Edits to an antibody Fv directed at a Rhodospirillaceae DUF2783 protein

The binder covered a mostly helical surface of the DUF2783 domain-containing protein from a Rhodospirillaceae bacterium, where exposed hydrophobic side chains lay among acidic residues and lysines. All structures and outcomes here came from computational prediction, and no binding was tested experimentally.

Target sequence: MPTNRDIFTNANELIKEHGEDASIYAAMMADELLDQGDMDGVAVWKRILKAVDELLSEDRPEGTKVH

Starting antibody Fv: VH: QVQLLQGGAGLLKPSETLSLTCAVYGGSVSDYYWSWIRQPPGKGLEWIGEINKSGRTKYNPSLESRISISVDTSKNQVFLRVRFVTAADTAVYFCSGRKYEPESLRLVDIWGQGTMVTVSS VL: DIVMTQSPLSLPVTPGEPASISCRSSQSFDEIDIYWRLVWYLQKPGQAPHLLIYLASIRASGVPGRFSGSGSGTDFTLKISRVEVEDVGVYYCMQGAQGLGTFGQGTKLEIK

In silico complex, binder last:
């Protein structure tokens, strides 16, 4: 299982590449893995999605989410 | 522009099998997750089930024993079958497709206009 | 089995006023599992539903900025900052956790 450090590194790289759309990319990856029946992959990408949301929230005013 | 055209029988007797189609124009049936949703007259939406891009299905547990969803890629169509219908199956039936656009990463969500199905007594 | 409970079920609003619609899951899930597939639909009179919000908070293409979604855990909210006449219809939340869809009962928004 990847460490929280690995998850955070992946989340930061997604934000670097996709900006505010990093959360959509992570959700898409989770959906693709669910389609394949890869539940371990789904679990990892849901953790990445959560980390992306946390990182993006830290830089925004309360109650605002962007796309 | 992707469009959905729904078809199939609208009037059934109890115990018959409901067969509905959803034809896809302007896109490929293989690119989407497909769902069927129904709405009894004057009531809310009820999810029936979905079929993913790999052909795997998930069904509403309350209907699972009677439901079949399938895709025919050669006809570019999605199908719904509901066996052993009763008056409780009277509803407008919708097909709906969703996918992420590859370049924009935006979710595309498209709906047919619905097919009214009446099950007489 | 998951039940999604909306409130209010009927929402009369004067144009220009804000509106708020609540959606609550009957069961505690992995927060991200609900959030990941939480959507809001609008069904205008005589039409099929159309997507407003996905991922709990992201506006679909073409949806006006007056619509916003928020929430976490089991509690989610759709807000309209200033209701317009074209916003009338029935609003549904829906979740797709573990690939199983469940709609809320719907909230009918109408002009009073």
């Amino acid at each position: 299982m990847p460490t929280n450090r690995d998850i955070f590194t992946n989340a930061n790289e997604l934000i670097k590449e996709h900006g505010e759309d990093a959360s959509i990319y992570a959700a898409m990856m989770a959906d693709e893995l669910l389609d394949q029946g890869d539940m371990d992959g789904v679990a990892v990408w849901k953790r990445i999605l959560k980390a992306v949301d946390e990182l993006l929230s830290e830089d925004r005013p309360e109650g605002t989410k962007v796309h | 522009q992707v469009q959905l055209l729904q078809g199939g029988a609208g009037l059934l007797k109890p115990s018959e099998t409901l067969s509905l189609t959803c034809a896809v124009y302007g896109g490929s049936v293989s690119d989407y997750y497909w769902s069927w949703i129904r709405q009894p007259p004057g009531k809310g939406l009820e999810w029936i089930g979905e079929i993913n891009k790999s052909g795997r299905t998930k069904y509403n547990p309350s209907l699972e024993s009677r439901i079949s969803i399938s895709v025919d890629t050669s006809k570019n169509q999605v199908f719904l079958r509901v066996r052993f219908v009763t008056a409780a199956d009277t509803a407008v039936y919708f097909c709906s497709g969703r996918k992420y656009e590859p370049e924009s990463l935006r979710l595309v969500d498209i709906w047919g206009q619905g097919t009214m199905v009446t099950v007489s007594s | 089995d998951i039940v999604m409970t909306q409130s209010p079920l009927s929402l009369p609003v004067t144009p220009g006023e804000p509106a708020s619609i609540s959606c609550r899951s009957s069961q505690s899930f992995d927060e991200i599992d609900i959030y990941w597939r939480l959507v809001w639909y609008l069904q205008k009179p005589g039409q099929a539903p159309h997507l407003l919000i996905y991922l709990a908070s992201i506006r679909a293409s073409g949806v006006p900025g007056r619509f916003s979604g928020s929430g976490s855990g089991t509690d989610f909210t759709l807000k309209i900052s200033r209701v317009e006449v074209e916003d009338v219809g029935v609003y549904y939340c829906m979740q797709g956790a573990q690939g199983l869809g469940t709609f809320g009962q719907g909230t009918k928004l109408e002009i009073k």

Residues were numbered sequentially along each chain, not by an antibody scheme. Binder residues are marked heavy-chain or light-chain, and unmarked residues belong to the target. Each mutant was made from, and compared with, the baseline: the best design up to that point.

Heavy-chain p.Tyr100Thr/light-chain p.Trp36Ser ranked far lower than the starting design. Heavy-chain Tyr100, in CDR-H3, had rested on Ile24 and Met28. Light-chain Trp36, in CDR-L1, had covered Ala27, Ala30, Leu34, Val42, Lys46 and Leu49 and hydrogen-bonded to Asp31. The mutant could not be placed reliably, probably because small polar side chains left too much hydrophobic surface uncovered.

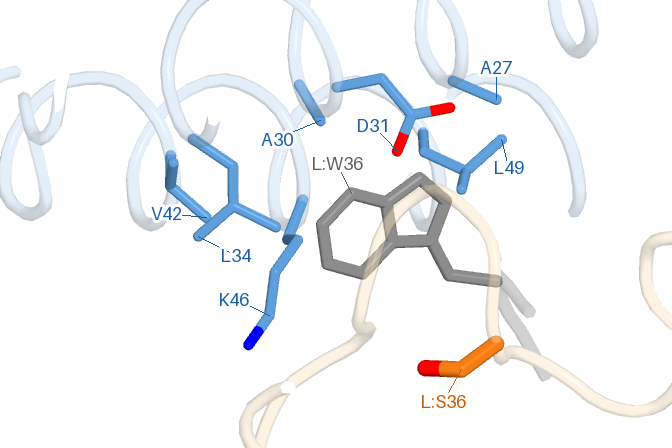
Light-chain p.Trp36Ser, laid onto the earlier pose near Ala27, Asp31, Leu34 and Lys46, with the old side chain gray, the new one orange and target residues blue. Dashes in these pictures mark polar contacts in a single prediction; some don't hold up in repeat predictions, and the text doesn't count them.

Heavy-chain p.Pro102Arg/light-chain p.Tyr35Thr scored above the starting design and became the baseline. In CDR-H3, the long arginine reached Met28, where proline had made no lasting contact. In CDR-L1, threonine gave up the tyrosine's packing and hydrogen bond with Asp53. The added cover on Met28 may have outweighed that loss, although neither edit was tried alone.

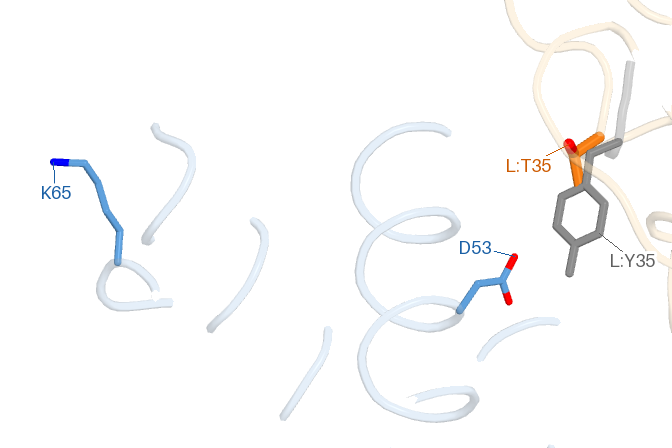
Light-chain p.Tyr35Thr, with target Asp53 and Lys65.

Heavy-chain p.Leu105Val/light-chain p.Trp36Glu ranked lower than this baseline. Leucine in CDR-H3 had spanned His18, Asp21, Tyr25 and Met28, whereas the shorter valine met only Ile24 and Tyr25. Glutamate kept none of the tryptophan's contacts, and its charge was probably ill suited to a hydrophobic patch beside Asp31.

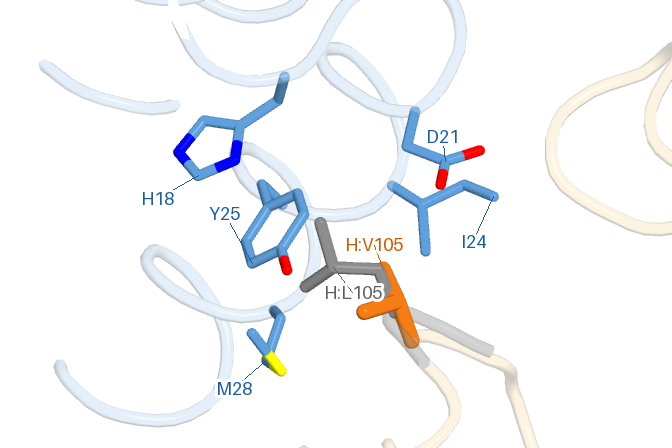
Heavy-chain p.Leu105Val among target His18, Asp21, Ile24, Tyr25 and Met28.

Heavy-chain p.Asn52Thr/light-chain p.Ile32Val ranked higher and was carried forward. Threonine in CDR-H2 preserved the asparagine's hydrogen bond and packing with Asp35, while neither CDR-L1 side chain steadily touched the target. Elsewhere, heavy-chain Tyr33 gained contacts with Asp31, Leu34 and the Asp35 backbone, and light-chain Arg37 lost its salt bridge to Asp31. Any benefit therefore seemed indirect.

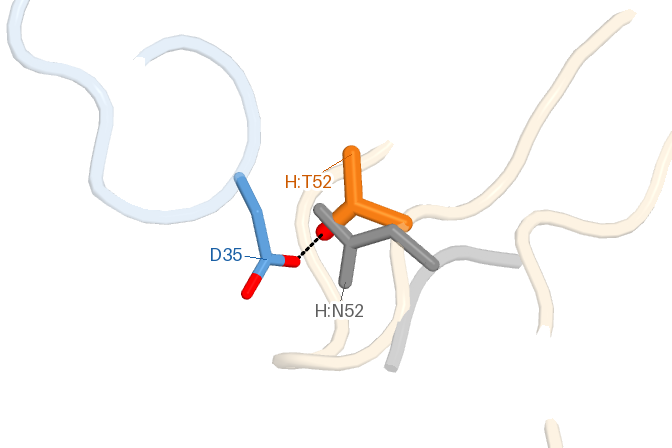
Heavy-chain p.Asn52Thr beside target Asp35.

Light-chain p.Asp33Trp/p.Leu55Ile scored far below the new baseline. The CDR-L1 aspartate had only grazed Lys46 and Lys50, whereas tryptophan lay against Leu34, Met39 and Lys46. Isoleucine in CDR-L2 retained the leucine's contacts with Ile24 and Ala27. However, heavy-chain Tyr33 lost its recent gains, suggesting that the extra packing came at a cost across the interface.

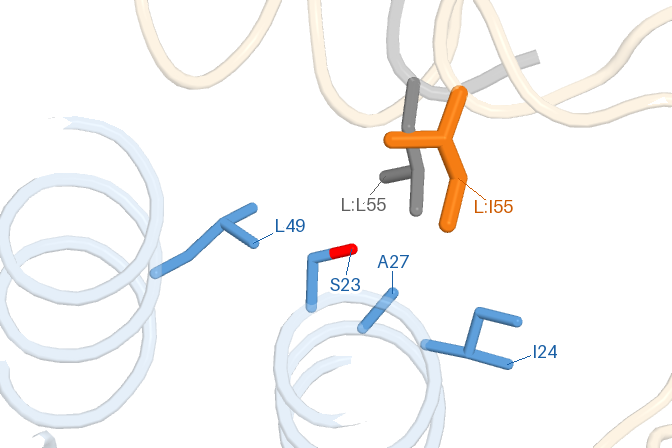
Light-chain p.Leu55Ile near target Ser23, Ile24, Ala27 and Leu49.

Heavy-chain p.Tyr33Phe/light-chain p.Leu55Phe also ranked far lower. The CDR-H1 tyrosine had hydrogen-bonded to the backbone of Asp31 and Asp35. Phenylalanine, lacking the hydroxyl, only leaned on Asp35. Light-chain Phe55 still met Ile24 and Ala27, but heavy-chain Tyr100 lost both, possibly crowded by the new ring.

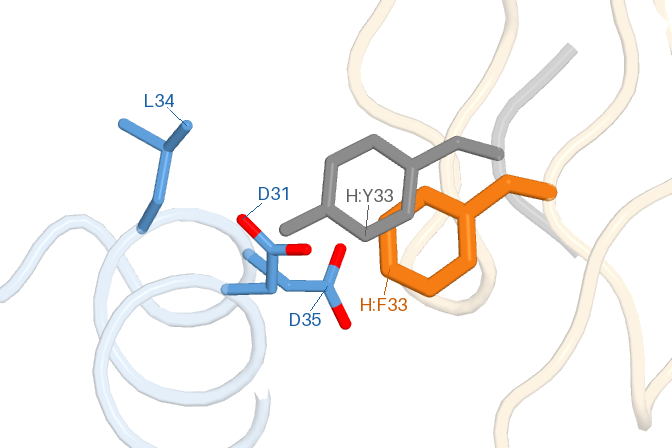
Heavy-chain p.Tyr33Phe with target Asp31, Leu34 and Asp35.

Heavy-chain p.Tyr33Trp/light-chain p.Asp33Tyr scored below the baseline. Tryptophan packed against Asp31 and Asp35 without reproducing the backbone hydrogen bonds, and the new light-chain tyrosine found no stable partner. An aromatic ring alone appeared insufficient at heavy-chain position 33.

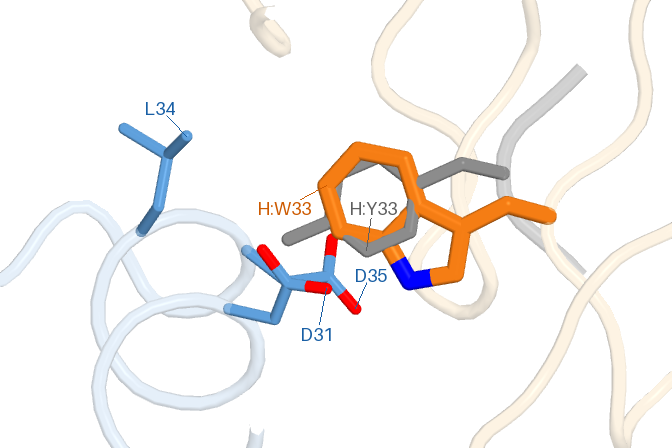
Heavy-chain p.Tyr33Trp with target Asp31, Leu34 and Asp35.

Light-chain p.Ile34Ala/p.Trp36Tyr ranked higher and replaced the baseline. Light-chain position 34 made no steady contact before or after. At light-chain position 36, tryptophan had been lying on Ala30, Val42 and Lys46, and tyrosine settled on Ala27, Lys46 and Leu49. Salt bridges formed from heavy-chain Arg56 to Asp35 and from light-chain Asp30 to Lys46, although heavy-chain Tyr33 lost some contacts. The two smaller side chains may have let these charges pair.

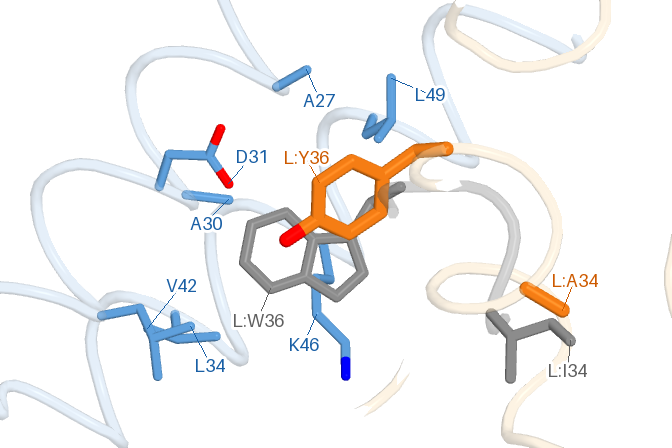
Light-chain p.Ile34Ala/p.Trp36Tyr near target Ala27, Ala30, Leu34, Val42, Lys46 and Leu49.

Heavy-chain p.Lys53Tyr/light-chain p.Arg59Val ranked lower than that design. Tyrosine in CDR-H2 traded the lysine's salt bridge with Glu32 for packing and a backbone hydrogen bond at Asp35. Light-chain position 59, in CDR-L2, merely brushed His67 either way. The salt bridges of heavy-chain Arg56 and light-chain Asp30 and Arg37 also disappeared, so poorer charge pairing was a plausible cause.

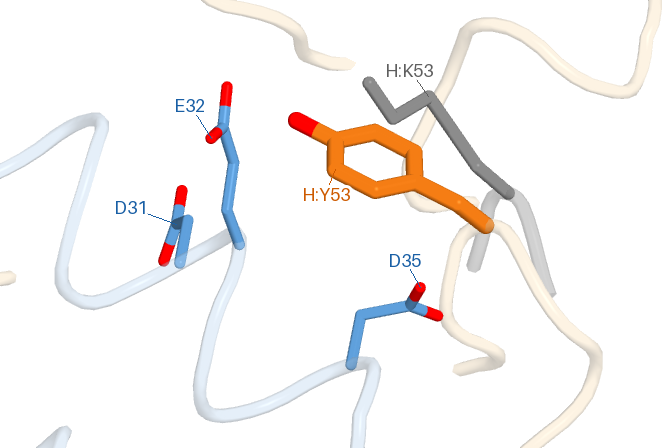
Heavy-chain p.Lys53Tyr beside target Asp31, Glu32 and Asp35.

Heavy-chain p.Tyr100Phe/light-chain p.Leu55Ile scored far below the baseline. Phenylalanine kept Ile24 and Met28 and added Ala27, while isoleucine kept Ile24 but lost Ala27. These modest changes did not explain so large a drop. Either the missing hydroxyl or the altered branching could have mattered.

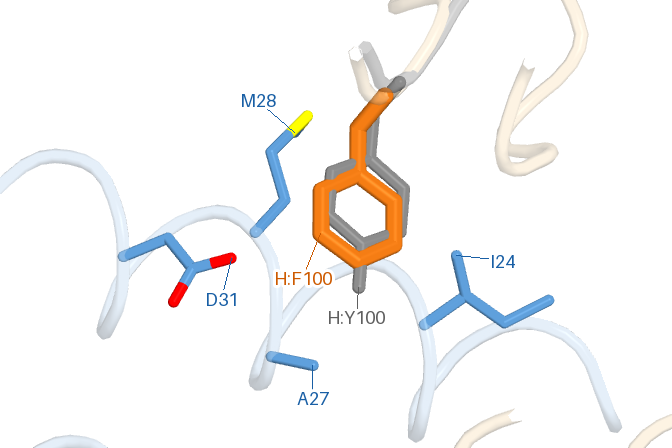
Heavy-chain p.Tyr100Phe with target Ile24, Ala27, Met28 and Asp31.

Light-chain p.Thr35Tyr/p.Arg37Ser ranked lower. The restored tyrosine only skimmed Lys46 and did not recover its original bond to Asp53. Serine, short and uncharged, could not replace the CDR-L1 arginine's salt bridge to Asp31. The salt bridges to Asp35 and Lys46 were lost too.

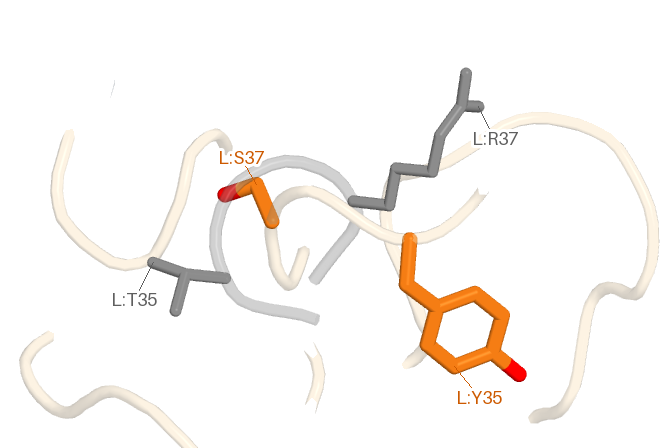
Light-chain p.Thr35Tyr/p.Arg37Ser, with the old binder laid onto the new pose and no target residue near enough to draw.

Light-chain p.Tyr36Ala/p.Arg37Ser ranked far lower. Alanine scarcely reached Leu49, where tyrosine had covered Ala27, Lys46 and Leu49, and serine again left Asp31 without that arginine partner. The drop exceeded that of the preceding mutant, which shared the serine, consistent with an added cost for removing the ring.

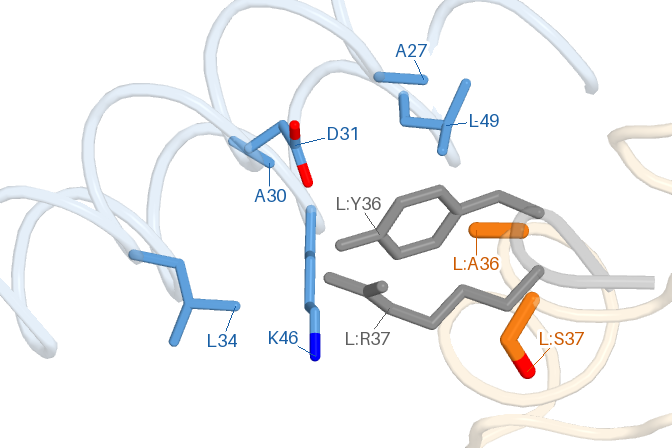
Light-chain p.Tyr36Ala/p.Arg37Ser near target Ala27, Asp31, Lys46 and Leu49.

Heavy-chain p.Arg106His/light-chain p.Ser57Asn scored below the baseline. The CDR-H3 arginine had formed a salt bridge with Asp21, but the shorter, largely neutral histidine only grazed Ile24. Asparagine in CDR-L2 lost the serine's marginal contact with Lys65. The broken charge pair seemed the likelier cause.

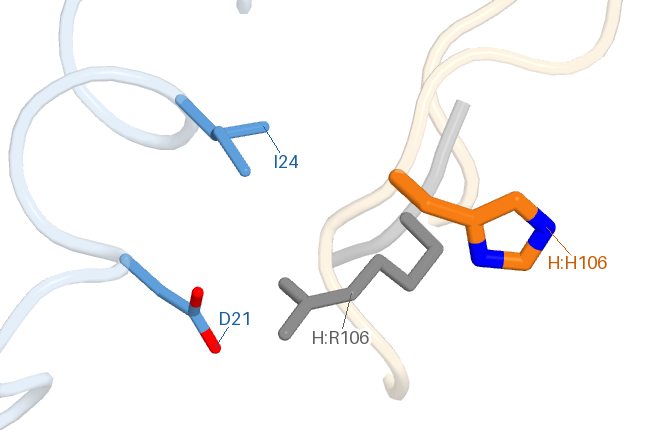
Heavy-chain p.Arg106His with target Asp21 and Ile24.

Heavy-chain p.Arg106Leu/light-chain p.Tyr36Trp scored far below the baseline. Leucine abandoned Asp21 and gained no other partner. Tryptophan retained the tyrosine's contacts and added Ala30, Leu34 and Val42, yet heavy-chain Arg56 lost its salt bridge to Asp35. Broader hydrophobic cover apparently did not make up for the missing charge pairs.

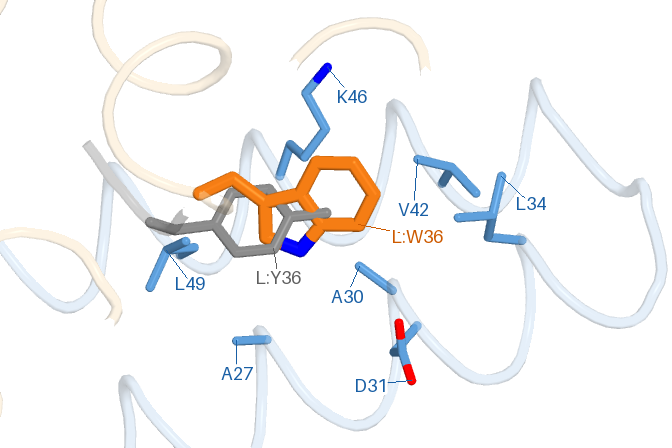
Light-chain p.Tyr36Trp among target Ala27, Ala30, Leu34, Val42, Lys46 and Leu49.

Heavy-chain p.Leu105Asn/light-chain p.Leu55Val ranked far lower. The heavy-chain leucine had packed against His18, Tyr25 and Met28, and the light-chain leucine against Ile24 and Ala27. No dependable arrangement of the complex emerged. Making one side chain polar and shortening the other probably undermined the hydrophobic center of the interface.

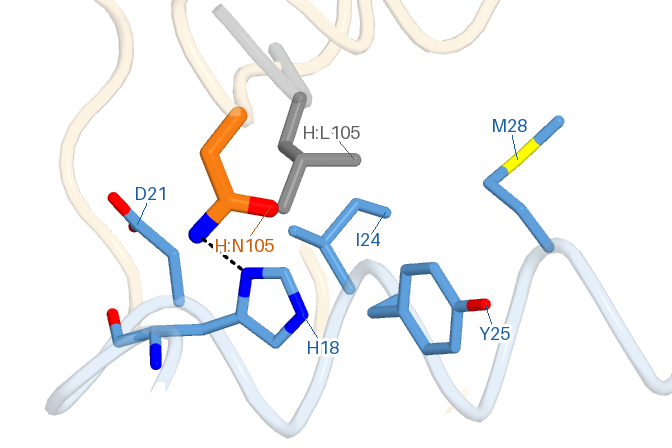
Heavy-chain p.Leu105Asn with target His18, Asp21, Ile24, Tyr25 and Met28.

Light-chain p.Asp30Asn/p.Ser57Val scored far below the baseline. Asparagine, similar in size to the CDR-L1 aspartate but neutral, lost the salt bridge to Lys46. Valine packed against Lys65, which serine had hardly reached. That peripheral gain seemed a poor exchange, especially as the heavy-chain Arg56 salt bridge also broke.

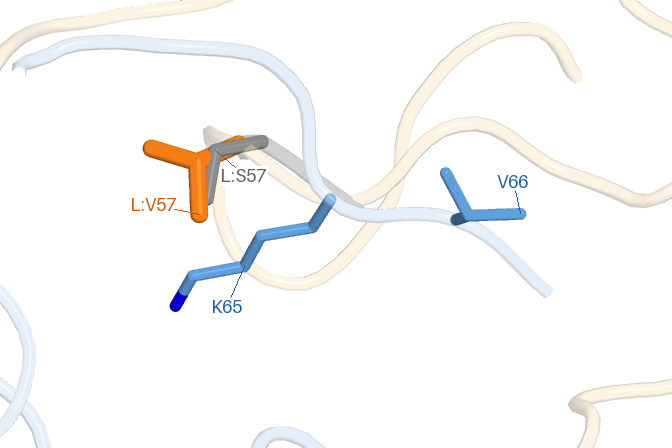
Light-chain p.Ser57Val beside target Lys65 and Val66.

Heavy-chain p.Tyr33Leu/light-chain p.Asp30Glu ranked far lower. Leucine could not make the tyrosine's hydrogen bond to the Asp31 backbone, glutamate failed to hold Lys46 despite keeping the charge, and the binder shifted on the target. Side-chain length may thus have mattered at light-chain position 30, though the shift could have arisen from either edit.

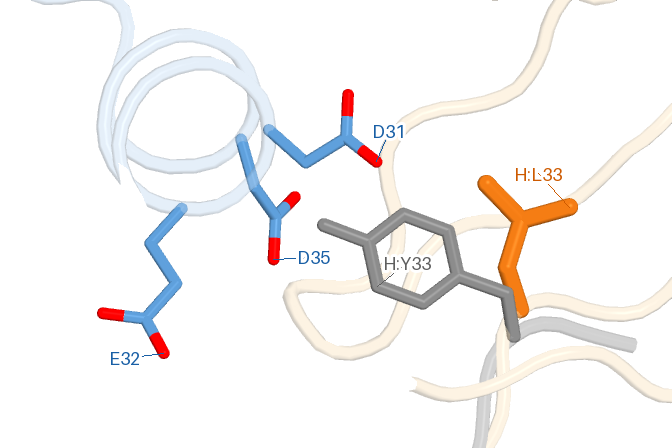
Heavy-chain p.Tyr33Leu near target Asp31, Glu32 and Asp35.

Light-chain p.Val32Ile/p.Tyr36Arg scored far below the baseline. Valine had by then been packing on Lys46, Leu49 and Lys50, but isoleucine only brushed Lys46. Arginine kept none of the tyrosine's contacts, and the salt bridges to Asp35 and Lys46 were lost. A positive charge was probably unwelcome on a hydrophobic patch bordered by lysines.

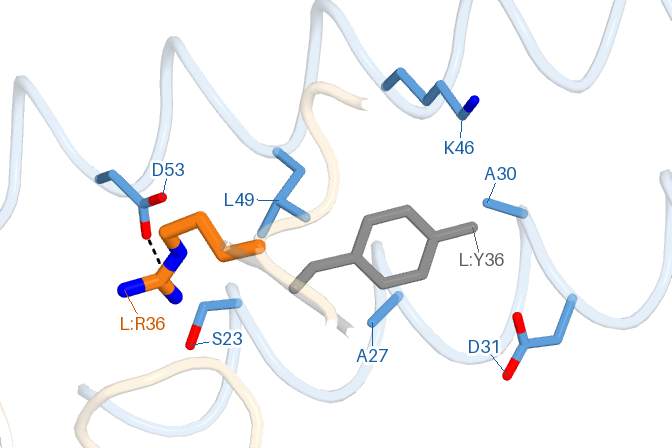
Light-chain p.Tyr36Arg near target Ala27, Asp31, Lys46, Leu49 and Asp53.

The best design overall carried heavy-chain p.Asn52Thr/p.Pro102Arg and light-chain p.Ile32Val/p.Ile34Ala/p.Tyr35Thr/p.Trp36Tyr. It ranked far higher than the starting design, and its interface was predicted with confidence.

Final antibody Fv: VH: QVQLLQGGAGLLKPSETLSLTCAVYGGSVSDYYWSWIRQPPGKGLEWIGEITKSGRTKYNPSLESRISISVDTSKNQVFLRVRFVTAADTAVYFCSGRKYERESLRLVDIWGQGTMVTVSS VL: DIVMTQSPLSLPVTPGEPASISCRSSQSFDEVDATYRLVWYLQKPGQAPHLLIYLASIRASGVPGRFSGSGSGTDFTLKISRVEVEDVGVYYCMQGAQGLGTFGQGTKLEIK

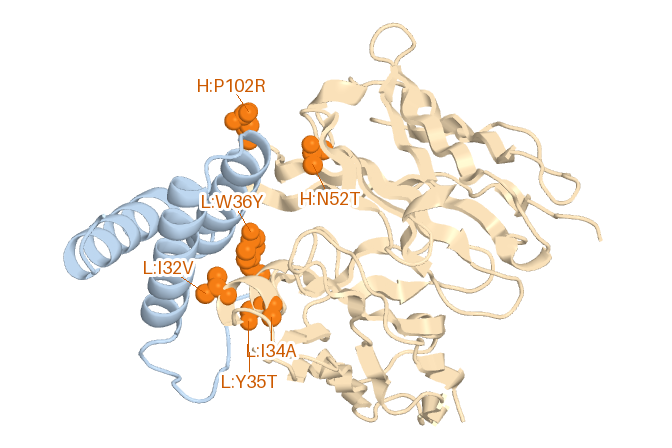
The final complex, with the target pale blue, the binder pale orange and side chains that differ from the start as orange spheres.

Because edits came in pairs, preferences at single positions remained inferences. The predictions favored a hydrophobic center, with heavy-chain Tyr100 and Leu105 and light-chain Leu55 together covering Ile24, Tyr25, Ala27 and Met28. Beside it, they favored an aromatic ring at light-chain position 36, with tyrosine in the best design, and a compact valine at light-chain position 32, both lying against Lys46 and Leu49.

Around this center, the predictions favored complementary charges: heavy-chain Arg106 for Asp21, heavy-chain Arg98 and light-chain Arg37 for Asp31, heavy-chain Lys53 for Glu32, heavy-chain Arg56 for Asp35, and light-chain Asp30 for Lys46. Hydroxyl-bearing side chains completed the interface, with heavy-chain Tyr33 bonding to the Asp31 backbone and heavy-chain Thr52 and Ser54 to Asp35. The predictions argued against small or charged residues at light-chain position 36, replacing either central leucine or either heavy-chain tyrosine even conservatively, and gaining packing at the expense of salt bridges.